# Greasy helices with a polar rim: antibody swaps against a zinc ribbon domain protein

The target is a zinc ribbon domain-containing protein from Nitrobacteraceae, and the binder is an antibody Fv. Every structure and every verdict on this page is computed; none comes from a binding measurement.

The site poses a mixed chemical problem. Helices offer a greasy surface interrupted by positive charge, while both ends of the target chain run alongside, offering exposed backbone and a few polar side chains. A binder has to cover the grease without leaving the polar groups unpaired.

Target sequence: MPETHRVICAVCQIDLTSPDDPRPADICSCPQCGVSDSFANVLDEAKAYATELAARQLADHMKRIASRNKGVTYTPGTIATRDYRFILRAL

Starting binder, heavy chain then light chain: VH: EVQLLESGGGLVQPGGSLRLSCAASGFTFSESDMNWVRQAPGKGLEWVSSINPDGDRTYYADSVKGRFTISRDNSKNTLYLQMNSLRAEDTAVYYCAGGPFTIPMGVWGQGTTVTVSS VL: DIQMTQSPSSLSASVGDRVTITCRSSQRIYFFLNWYQQKPGKAPKLLIFVADTLQSGVPSRFRGSGSETDFTLTISGLQPEDSATYYCQQSYSYPLTFGGGTKVEIK

Predicted complex (target, then binder):
């Protein structure tokens, strides 16, 4: 049963390593650059990212929030103003 | 403003085929997940199929797998559903819906009616 | 497959009432839960996404809450135009699935 998404390192654009079925305190980390945090914090950032993507759909600028261009803003109403360490990639 | 418009519904006999279209305007179609959702008379919503922005990943409900084919033409901002081997239980209003993958049904069309009857 | 169980299937309430609709998933879906409103003869309309965020233009009397598997849509101060069927839907994994719907009627 395929998931709709994957949580990835925003900089390296690769999957995080984590325990199976992680608990809130379990550590998720990028195997390339080493950035890490608890699963709870990773989820909080992923939710914030998802919320920002949805908000930008209405501003006619959603194409500029693509997962590879995290945090980039260049026009009024196109706001991905937050630097994310962890983001969602569509599968 | 964002608009999705379905077309291609109609009356068809069991075993027949039909092709639905969904024309999109007012949002970035080529960067959106697209979906078909159906609703039989007096019933709830049922997801039918999804397709990713590039068109290289498709997903189907078990009830339609092997009979329906979702596709998209990003140059025409159009989503399609090819429906083959139609059955009475496929009778429904068919909606297209789209959005970013985290909210894949943020925008809905008004629906097109498919009736499968002898 | 992730089953979404909505309750109640229908309810009748008065203008001004607080109405609560629940939605339960058979597996953890975290925040990947959306709510839709559908009026008779019309297409569904997104109300709430990522469990608790109101879509633009939706009145503030609508509130989403919950996470993991247990979710709630609350309407505080029910209005005549809120007469509709409400659906929850998970976007965590394929197949995407809807709850069975909750029909809200005004007394």
């Amino acid at each position: 049963m395929p998931e709709t998404h994957r949580v990835i390192c925003a900089v390296c654009q690769i999957d995080l390593t984590s325990p199976d079925d992680p608990r809130p305190a379990d550590i998720c980390s990028c195997p390339q650059c080493g950035v890490s945090d608890s699963f709870a914090n990773v989820l909080d950032e992923a939710k914030a990212y998802a919320t920002e993507l949805a908000a930008r759909q209405l501003a006619d600028h959603m194409k500029r929030i693509a997962s590879r261009n995290k945090g980039v803003t260049y026009t009024p109403g196109t706001i991905a103003t937050r630097d994310y360490r962890f983001i969602l990639r569509a599968l | 403003e964002v608009q999705l418009l379905e077309s291609g519904g109609g009356l068809v006999q069991p075993g027949g085929s039909l092709r639905l279209s969904c024309a999109a305007s007012g949002f970035t179609f080529s960067e959106s997940d697209m979906n078909w959702v159906r609703q039989a008379p007096g019933k709830g919503l049922e997801w039918v199929s999804s397709i990713n922005p590039d068109g290289d990943r498709t997903y189907y409900a078990d009830s339609v797998k092997g009979r329906f084919t979702i596709s998209r033409d990003n140059s025409k901002n159009t989503l399609y559903l090819q429906m083959n081997s139609l059955r009475a239980e496929d009778t429904a209003v068919y909606y297209c819906a789209g959005g970013p993958f985290t909210i894949p049904m943020g925008v809905w069309g008004q629906g097109t009616t498919v009736t499968v009857s002898s | 497959d992730i089953q979404m169980t909505q309750s109640p299937s229908s309810l009748s309430a008065s203008v001004g009432d607080r109405v609560t609709i629940t939605c339960r998933s058979s597996q953890r879906i975290y925040f990947f839960l959306n709510w839709y409103q559908q009026k008779p003869g019309k297409a569904p309309k997104l109300l709430i996404f990522v469990a608790d965020t109101l879509q633009s233009g939706v009145p503030s009397r609508f509130r989403g809450s919950g996470s993991e598997t247990d979710f709630t849509l609350t309407i505080s101060g029910l209005q005549p135009e809120d007469s509709a069927t409400y659906y929850c839907q998970q976007s965590y994994s394929y197949p995407l699935t809807f709850g069975g719907g909750t029909k809200v009627e005004i007394k």

Numbering is sequential along each chain, not an antibody scheme. On the target, Phe39, Leu43, Ala46, Ala50, Leu53 and Ala54 form the greasy helical surface, with Lys47 among them. Met1 to His5 and Leu88 to Leu91 are the neighboring chain ends. In the starting model, light-chain Phe31 and heavy-chain Phe101 cover much of the grease, light-chain Asp52 pairs with target Lys47, and light-chain Tyr92 and Tyr94 line the target's first residues. This is the working design until another replaces it.

## 1. Heavy-chain Phe27 and light-chain Phe31

This design puts valine in place of heavy-chain Phe27, which has no steady target contact, and leucine in place of light-chain Phe31, which packs against target Leu43, Ala46, Lys47 and Leu88. The pair is strongly disfavored by the calculation, and the working design stays. The model settles on no reliable placement for either new residue, so there are no contacts to interpret, and the two swaps cannot be told apart here.

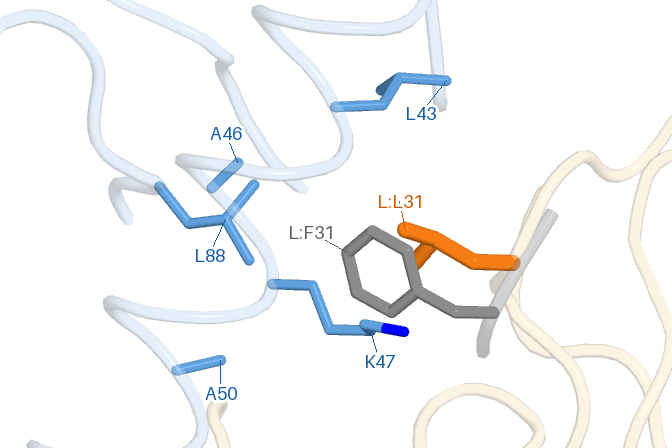
Leucine in place of light-chain Phe31, with the old side chain gray, the new one orange, and target Leu43, Ala46, Lys47, Ala50 and Leu88 blue. In every panel, a dashed line is a polar contact in that particular model; the text counts only contacts that most of the models share.

## 2. Heavy-chain Gly99

Serine goes in place of heavy-chain Gly99, a loop residue that only grazes target Gln57. The predicted effect is negative, and the working design is kept. Ser99 makes no lasting contact, and neighboring heavy-chain Phe101 leaves target His5, Leu88 and Arg89 for Gln57. The added side chain probably disturbs the loop that positions Phe101.

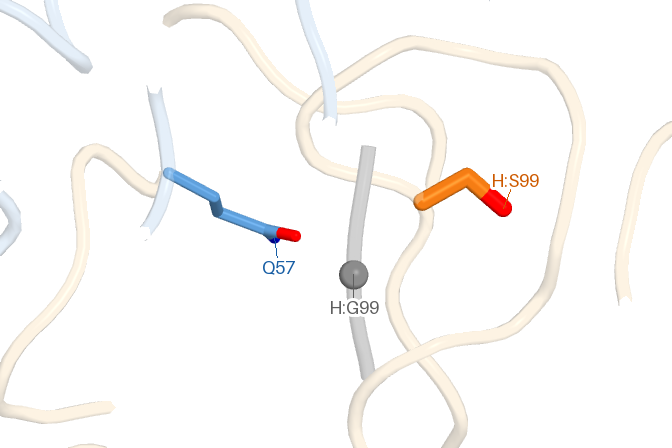
Serine in place of heavy-chain Gly99, with target Gln57.

## 3. Light-chain Phe31 to leucine

Here leucine in place of light-chain Phe31 is the only swap. The phenylalanine packs on target Leu43, Ala46, Lys47 and Leu88. The design scores far below the working design, which stands. Leu31 keeps only Leu43, and the whole pose shifts: heavy-chain Thr102 moves onto target Leu88, light-chain Tyr30 hydrogen-bonds to target Asp21, and light-chain Phe32 leaves target His5. A smaller side chain without a ring likely covers too little of the greasy surface.

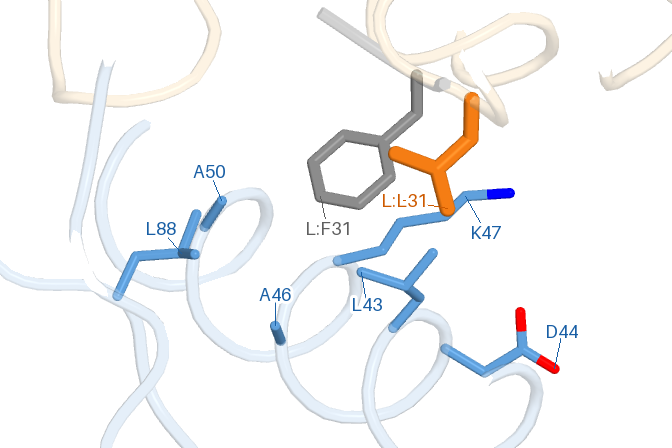
Leucine in place of light-chain Phe31, with target Leu43, Asp44, Ala46, Lys47, Ala50 and Leu88.

## 4. Light-chain Phe31 to isoleucine

The same phenylalanine, with the same target neighbors, is now exchanged for isoleucine. Again the calculation disfavors the swap by a large margin, and nothing is carried forward. Ile31 holds on to target Lys47 alone, while heavy-chain Thr102 reaches Leu88. Isoleucine is greasy too, so the likely deficit is the size and flatness of the aromatic ring.

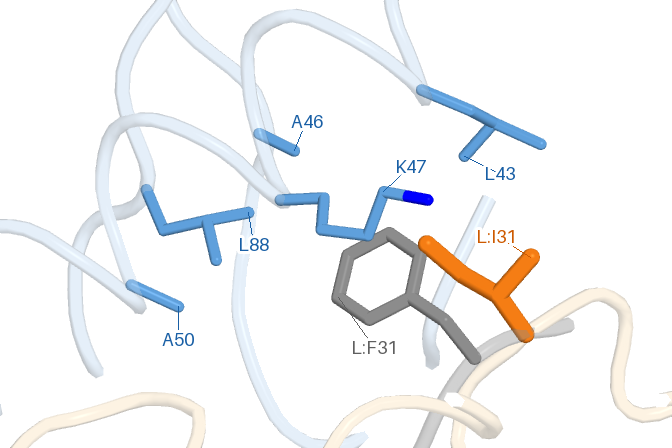
Isoleucine in place of light-chain Phe31, with target Leu43, Ala46, Lys47, Ala50 and Leu88.

## 5. Heavy-chain Glu31

Leucine in place of heavy-chain Glu31 exchanges a charged residue, one with no steady target contact, for a greasy one. This design scores below the working design, which remains in place. Leu31 does find a partner, packing on target Tyr74, so the contacts do not explain the loss.

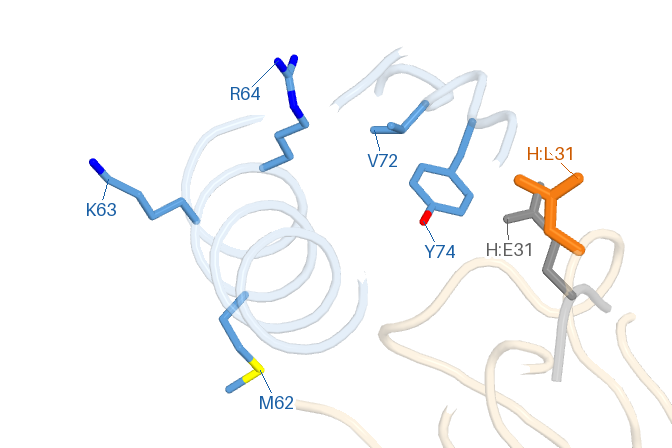
Leucine in place of heavy-chain Glu31, with target Met62, Lys63, Arg64, Val72 and Tyr74.

## 6. Heavy-chain Thr102 and light-chain Tyr94

Serine replaces heavy-chain Thr102, which packs on target Ala50, and phenylalanine replaces light-chain Tyr94, which pairs backbone to backbone with target Pro2 and packs on Pro2 and Thr4. The calculation sees essentially no change, so the working design stays. Ser102 hydrogen-bonds to target His5 through its backbone. Phe94 does the same to Glu3 and packs on Thr4 and Leu91. Side chains of heavy-chain Asp33 and Asn52 now hydrogen-bond to the backbone of Leu91, but heavy-chain Phe101 and light-chain Phe32 leave His5, and heavy-chain Ile103 leaves Ala54. Gains and losses may simply offset each other.

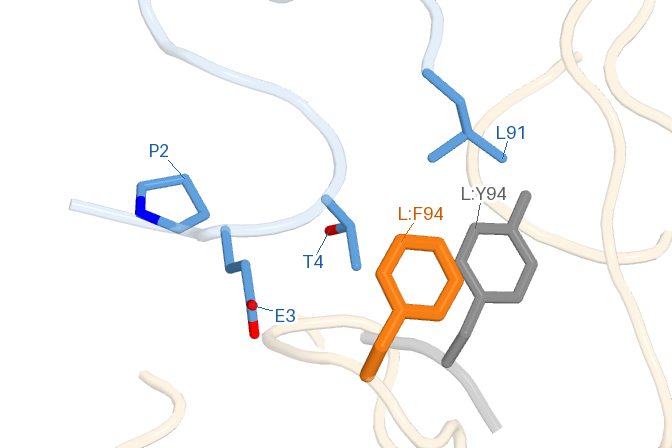
Phenylalanine in place of light-chain Tyr94, with target Pro2, Glu3, Thr4 and Leu91.

## 7. Light-chain Phe31 and Phe49

Two light-chain rings change together: isoleucine in place of Phe31, with its contacts to target Leu43, Ala46, Lys47 and Leu88, and valine in place of Phe49, which packs on target Ala54. The predicted effect is negative, and the design is set aside. Ile31 keeps only Lys47, Val49 has no lasting contact, and light-chain Phe32 moves onto Leu43. Lost aromatic cover is the likely cause, though the contacts do not show why the setback is milder than with Ile31 alone.

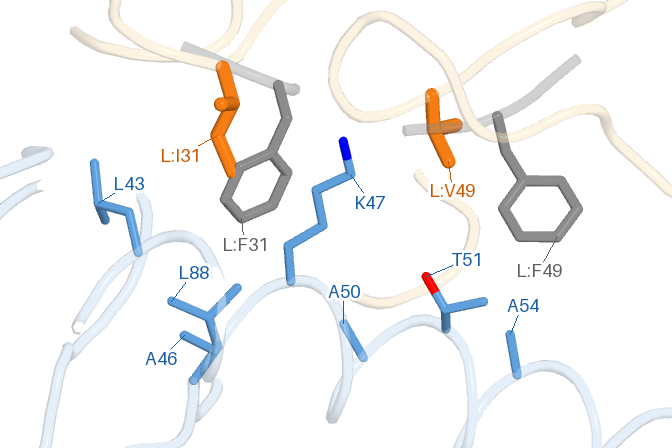
Isoleucine in place of light-chain Phe31 and valine in place of light-chain Phe49, with target Leu43, Ala46, Lys47, Ala50, Thr51, Ala54 and Leu88.

## 8. Heavy-chain Tyr59 and light-chain Tyr30

Tryptophan in place of heavy-chain Tyr59, which packs on target Pro2, is combined with arginine in place of light-chain Tyr30, which packs on target Phe39 and Leu43. The design scores level with the working design and does not replace it. Trp59 only brushes Leu91, whereas Arg30 still lies against Phe39 and Leu43. The long carbon chain of arginine can plausibly cover greasy neighbors much as tyrosine does.

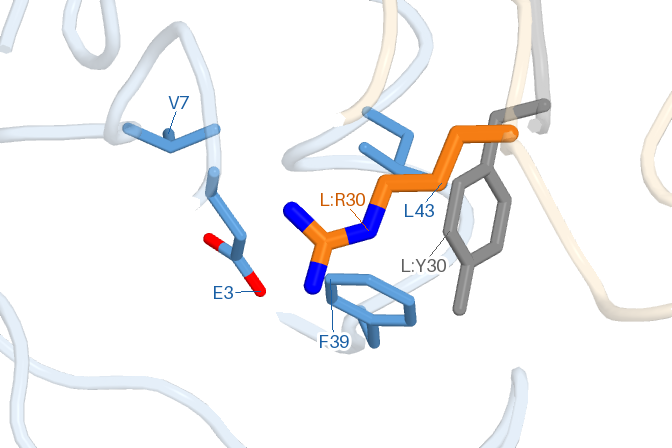
Arginine in place of light-chain Tyr30, with target Glu3, Val7, Phe39 and Leu43.

## 9. Light-chain Ser93 and Tyr94

Alanine goes in place of light-chain Ser93, which lightly touches target Met1 through Thr4, and tryptophan in place of light-chain Tyr94, which pairs with the backbone of Pro2 and packs on Pro2 and Thr4. The pair is favored by the calculation and becomes the working design. Ala93 packs on target Glu3. Trp94 packs on Glu3 and Thr4 and hydrogen-bonds to Glu3 through its backbone, while its side chain bonds to the backbone of Glu3. Tryptophan's large ring, with its polar NH, suits a strand that offers both surface and backbone, but the two swaps are not separated.

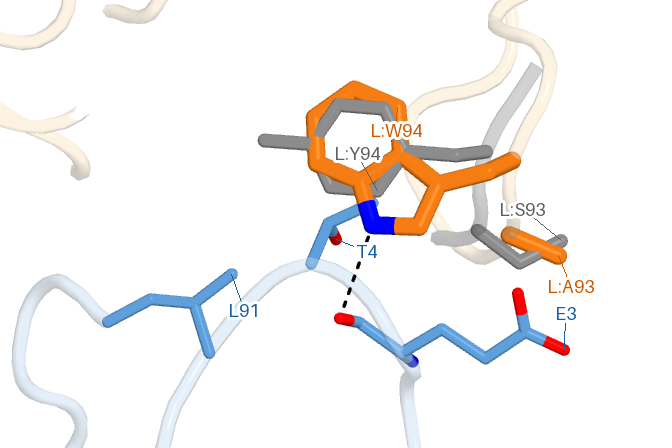
Tryptophan in place of light-chain Tyr94 and alanine in place of light-chain Ser93, the old binder laid onto the new pose, with target Glu3, Thr4 and Leu91.

## 10. Light-chain Asp52

Serine in place of light-chain Asp52 removes the salt bridge to target Lys47. The predicted effect is close to nil, and the working design from design 9 stays. Ser52 hydrogen-bonds to the same lysine, so a polar partner may be enough here even without the charge.

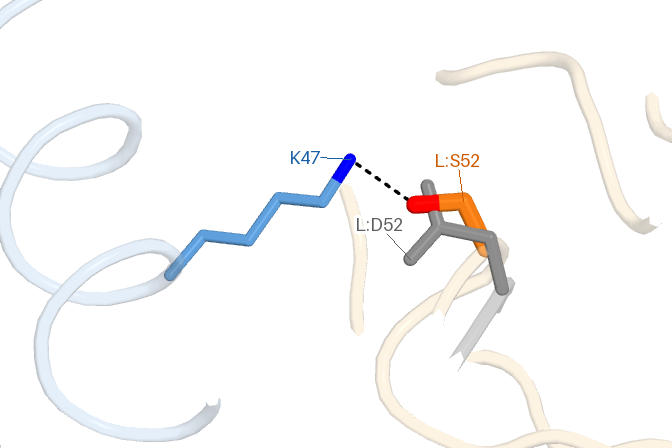
Serine in place of light-chain Asp52, with target Lys47.

## 11. Light-chain Arg28 and Trp94

Tyrosine replaces light-chain Arg28, which now packs on target Pro24, and alanine replaces light-chain Trp94, with its packing on Glu3 and Thr4 and its hydrogen bonds to Glu3. This design falls far below the working design, which is retained. Tyr28 has no steady contact, Ala94 merely grazes Glu3, and light-chain Phe32 gains Leu43. Losing the large ring at 94 is a likely contributor, though the share of each swap is unknown.

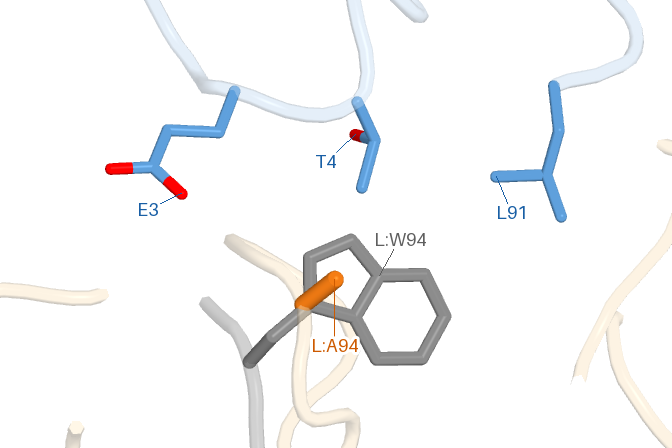
Alanine in place of light-chain Trp94, with target Glu3, Thr4 and Leu91.

## 12. Heavy-chain Thr102 and light-chain Tyr92

Isoleucine stands in place of heavy-chain Thr102, which packs on target Ala50, and lysine in place of light-chain Tyr92, which packs on target Met1 and Pro2 and pairs backbone to backbone with Glu3. The calculation hardly separates this design from the working design, which is kept. The pose shifts. Ile102 packs on Ala50 and Ala54, and Lys92 forms a salt bridge with Glu3 while its backbone bonds to Thr4. Heavy-chain Gly26 and Tyr59 gain hydrogen bonds to His61 and the backbone of Leu91, and light-chain Ile2 packs on Met1. Meanwhile heavy-chain Phe101 leaves Arg89, and light-chain Phe32 and Ala93 leave Pro2 and Glu3. The new charge pair may make up for the lost ring.

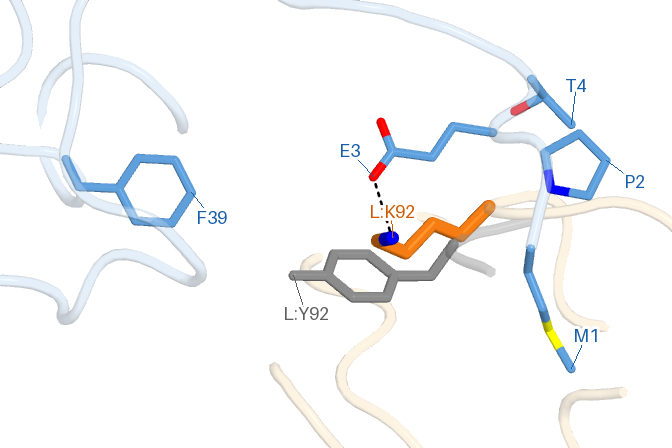
Lysine in place of light-chain Tyr92, with target Met1, Pro2, Glu3, Thr4 and Phe39.

## 13. Heavy-chain Asn52

Tryptophan takes the place of heavy-chain Asn52, whose side chain hydrogen-bonds to the backbone of target Leu91. The swap is disfavored by the calculation, and the working design holds. Trp52 packs on Leu91, but the hydrogen bond is gone. Added bulk probably does not repay the lost polar contact.

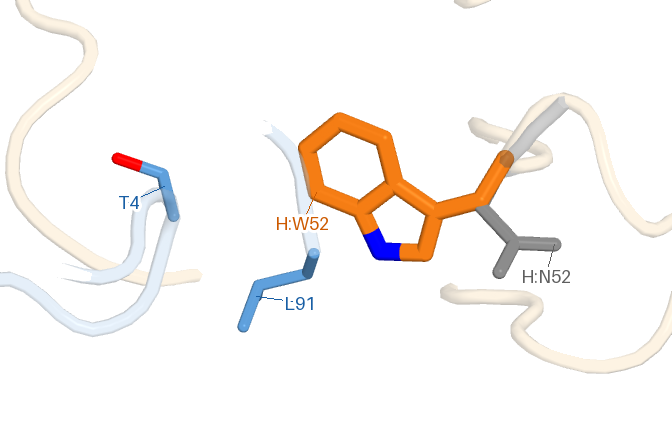
Tryptophan in place of heavy-chain Asn52, the old binder laid onto the new pose, with target Thr4 and Leu91.

## 14. Heavy-chain Phe101

Leucine in place of heavy-chain Phe101 trims a ring that packs on target His5, Leu53, Leu88, Arg89 and Ala90, at a residue whose backbone also hydrogen-bonds to His5. The score is about the same, so the working design is unchanged. Leu101 has only light touches with His5, Gln57, Leu88, Arg89 and Ala90. Such thinning would suggest a loss, and the contacts do not explain why none is predicted.

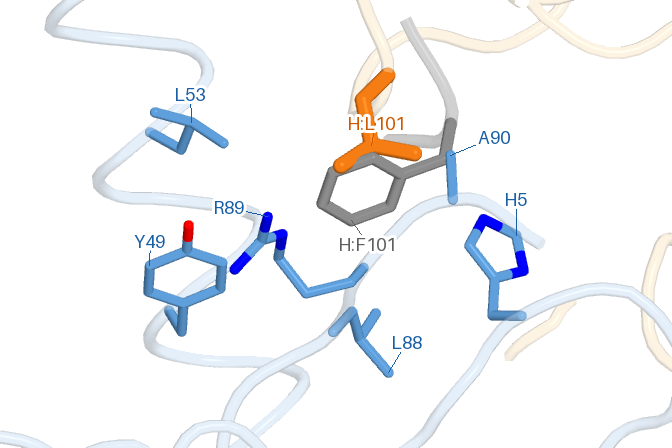
Leucine in place of heavy-chain Phe101, with target His5, Tyr49, Leu53, Leu88, Arg89 and Ala90.

## 15. Light-chain Tyr92 to aspartate

Aspartate in place of light-chain Tyr92 swaps a ring packed on target Met1 and Pro2 for a negative charge. The predicted effect is strongly negative, and the working design remains. Asp92 still packs on Pro2 and pairs through its backbone with Glu3 and Thr4. Heavy-chain Arg57 and light-chain Arg28 gain polar contacts, with Leu91 and with Asp21 and Pro22, but light-chain Trp94 loses its packing on Glu3 and its side-chain hydrogen bond there. Repulsion between Asp92 and target Glu3 is a likely reason.

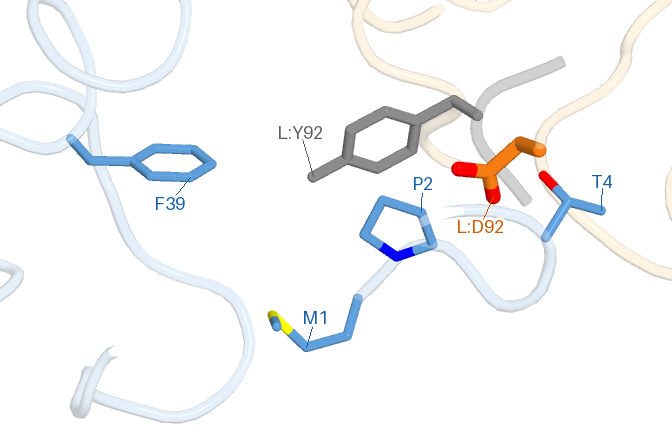
Aspartate in place of light-chain Tyr92, with target Met1, Pro2, Thr4 and Phe39.

## 16. Light-chain Phe31 and Tyr92

Serine replaces light-chain Phe31, the ring against Leu43, Ala46, Lys47 and Leu88, and phenylalanine replaces light-chain Tyr92, which packs on Met1 and Pro2 and pairs with the Glu3 backbone. The design scores far below the working design, which stays. No trustworthy placement emerges for either residue. A small polar side chain at 31 is a plausible culprit, but the effect of Phe92 cannot be read separately.

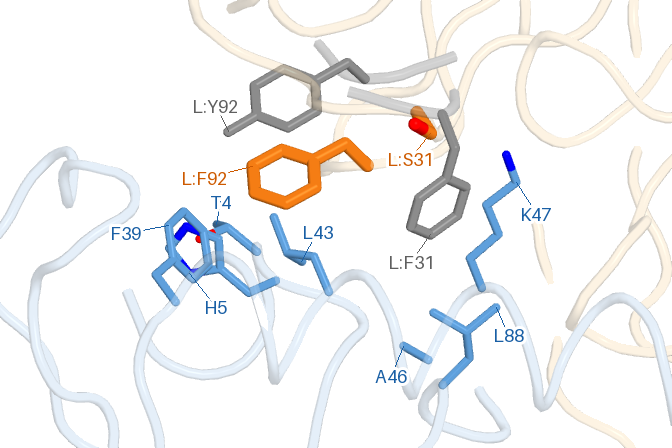
Phenylalanine in place of light-chain Tyr92 and serine in place of light-chain Phe31, with target Thr4, His5, Phe39, Leu43, Ala46, Lys47 and Leu88.

## 17. Light-chain Gln55

Histidine goes in place of light-chain Gln55, which has no steady contact with the target. The calculation favors the swap, and this design becomes the working design. His55 has no steady contact either, so the interface offers no explanation for the gain.

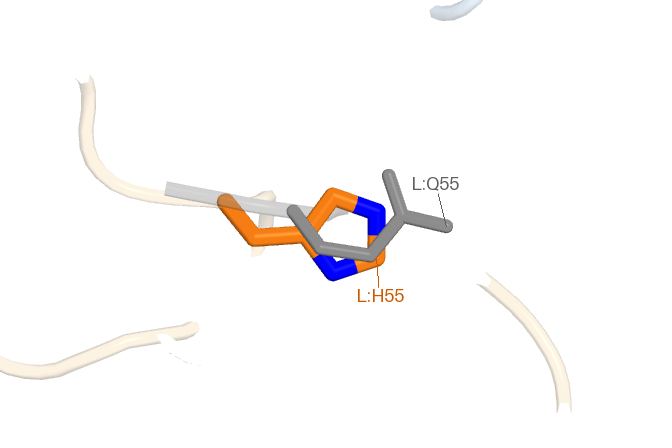
Histidine in place of light-chain Gln55, with no target residue close enough to be drawn.

## The final design

The best design overall is the one from design 17. It carries light-chain His55, Ala93 and Trp94, and it scores far above the starting design. The model places its interface with confidence, but whether it binds in reality is unknown.

Final binder, heavy chain then light chain: VH: EVQLLESGGGLVQPGGSLRLSCAASGFTFSESDMNWVRQAPGKGLEWVSSINPDGDRTYYADSVKGRFTISRDNSKNTLYLQMNSLRAEDTAVYYCAGGPFTIPMGVWGQGTTVTVSS VL: DIQMTQSPSSLSASVGDRVTITCRSSQRIYFFLNWYQQKPGKAPKLLIFVADTLHSGVPSRFRGSGSETDFTLTISGLQPEDSATYYCQQSYAWPLTFGGGTKVEIK

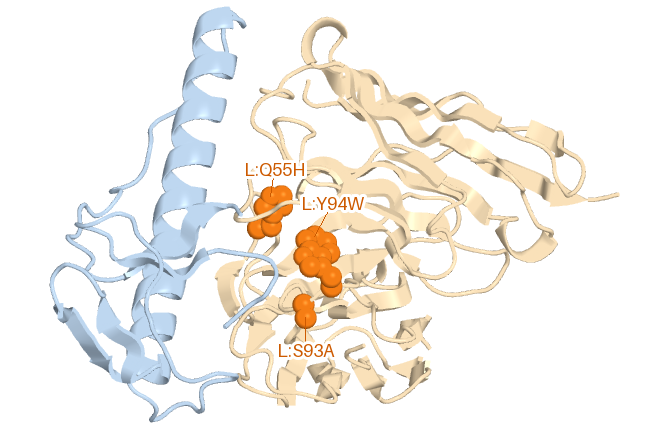
The whole final complex, with the target pale blue, the binder pale orange, and the side chains that differ from the start shown as orange spheres.

## What this target wants from a binder

The predictions most clearly favor an aromatic ring at light-chain 31, against target Leu43, Ala46, Lys47 and Leu88. Leucine and isoleucine each cost heavily on their own, and no combination lacking Phe31 recovers. Light-chain 49 is less certain, since its valine was tried only alongside a change at 31.

Along the target's first residues, the predictions favor tryptophan at light-chain 94 with alanine at 93, though their shares are unresolved. Phenylalanine at 94 looks neutral and alanine poor, each judged only in a pair. At light-chain 92, tyrosine works and aspartate is best avoided near target Glu3; lysine appears tolerable, again judged only in a pair.

Polar partners matter at the edges. Light-chain 52 needs something that can bond to target Lys47, and aspartate and serine serve about equally. Heavy-chain 52 favors asparagine, which can reach the backbone of Leu91, over bulky tryptophan.

In the heavy chain, the predictions favor keeping Gly99 and Glu31. Position 101 accepts phenylalanine or leucine, and 102 seems to tolerate threonine, serine or isoleucine, although its variants came with other swaps. Histidine at light-chain 55 is favored without a visible reason, a reminder that contacts alone do not account for every prediction.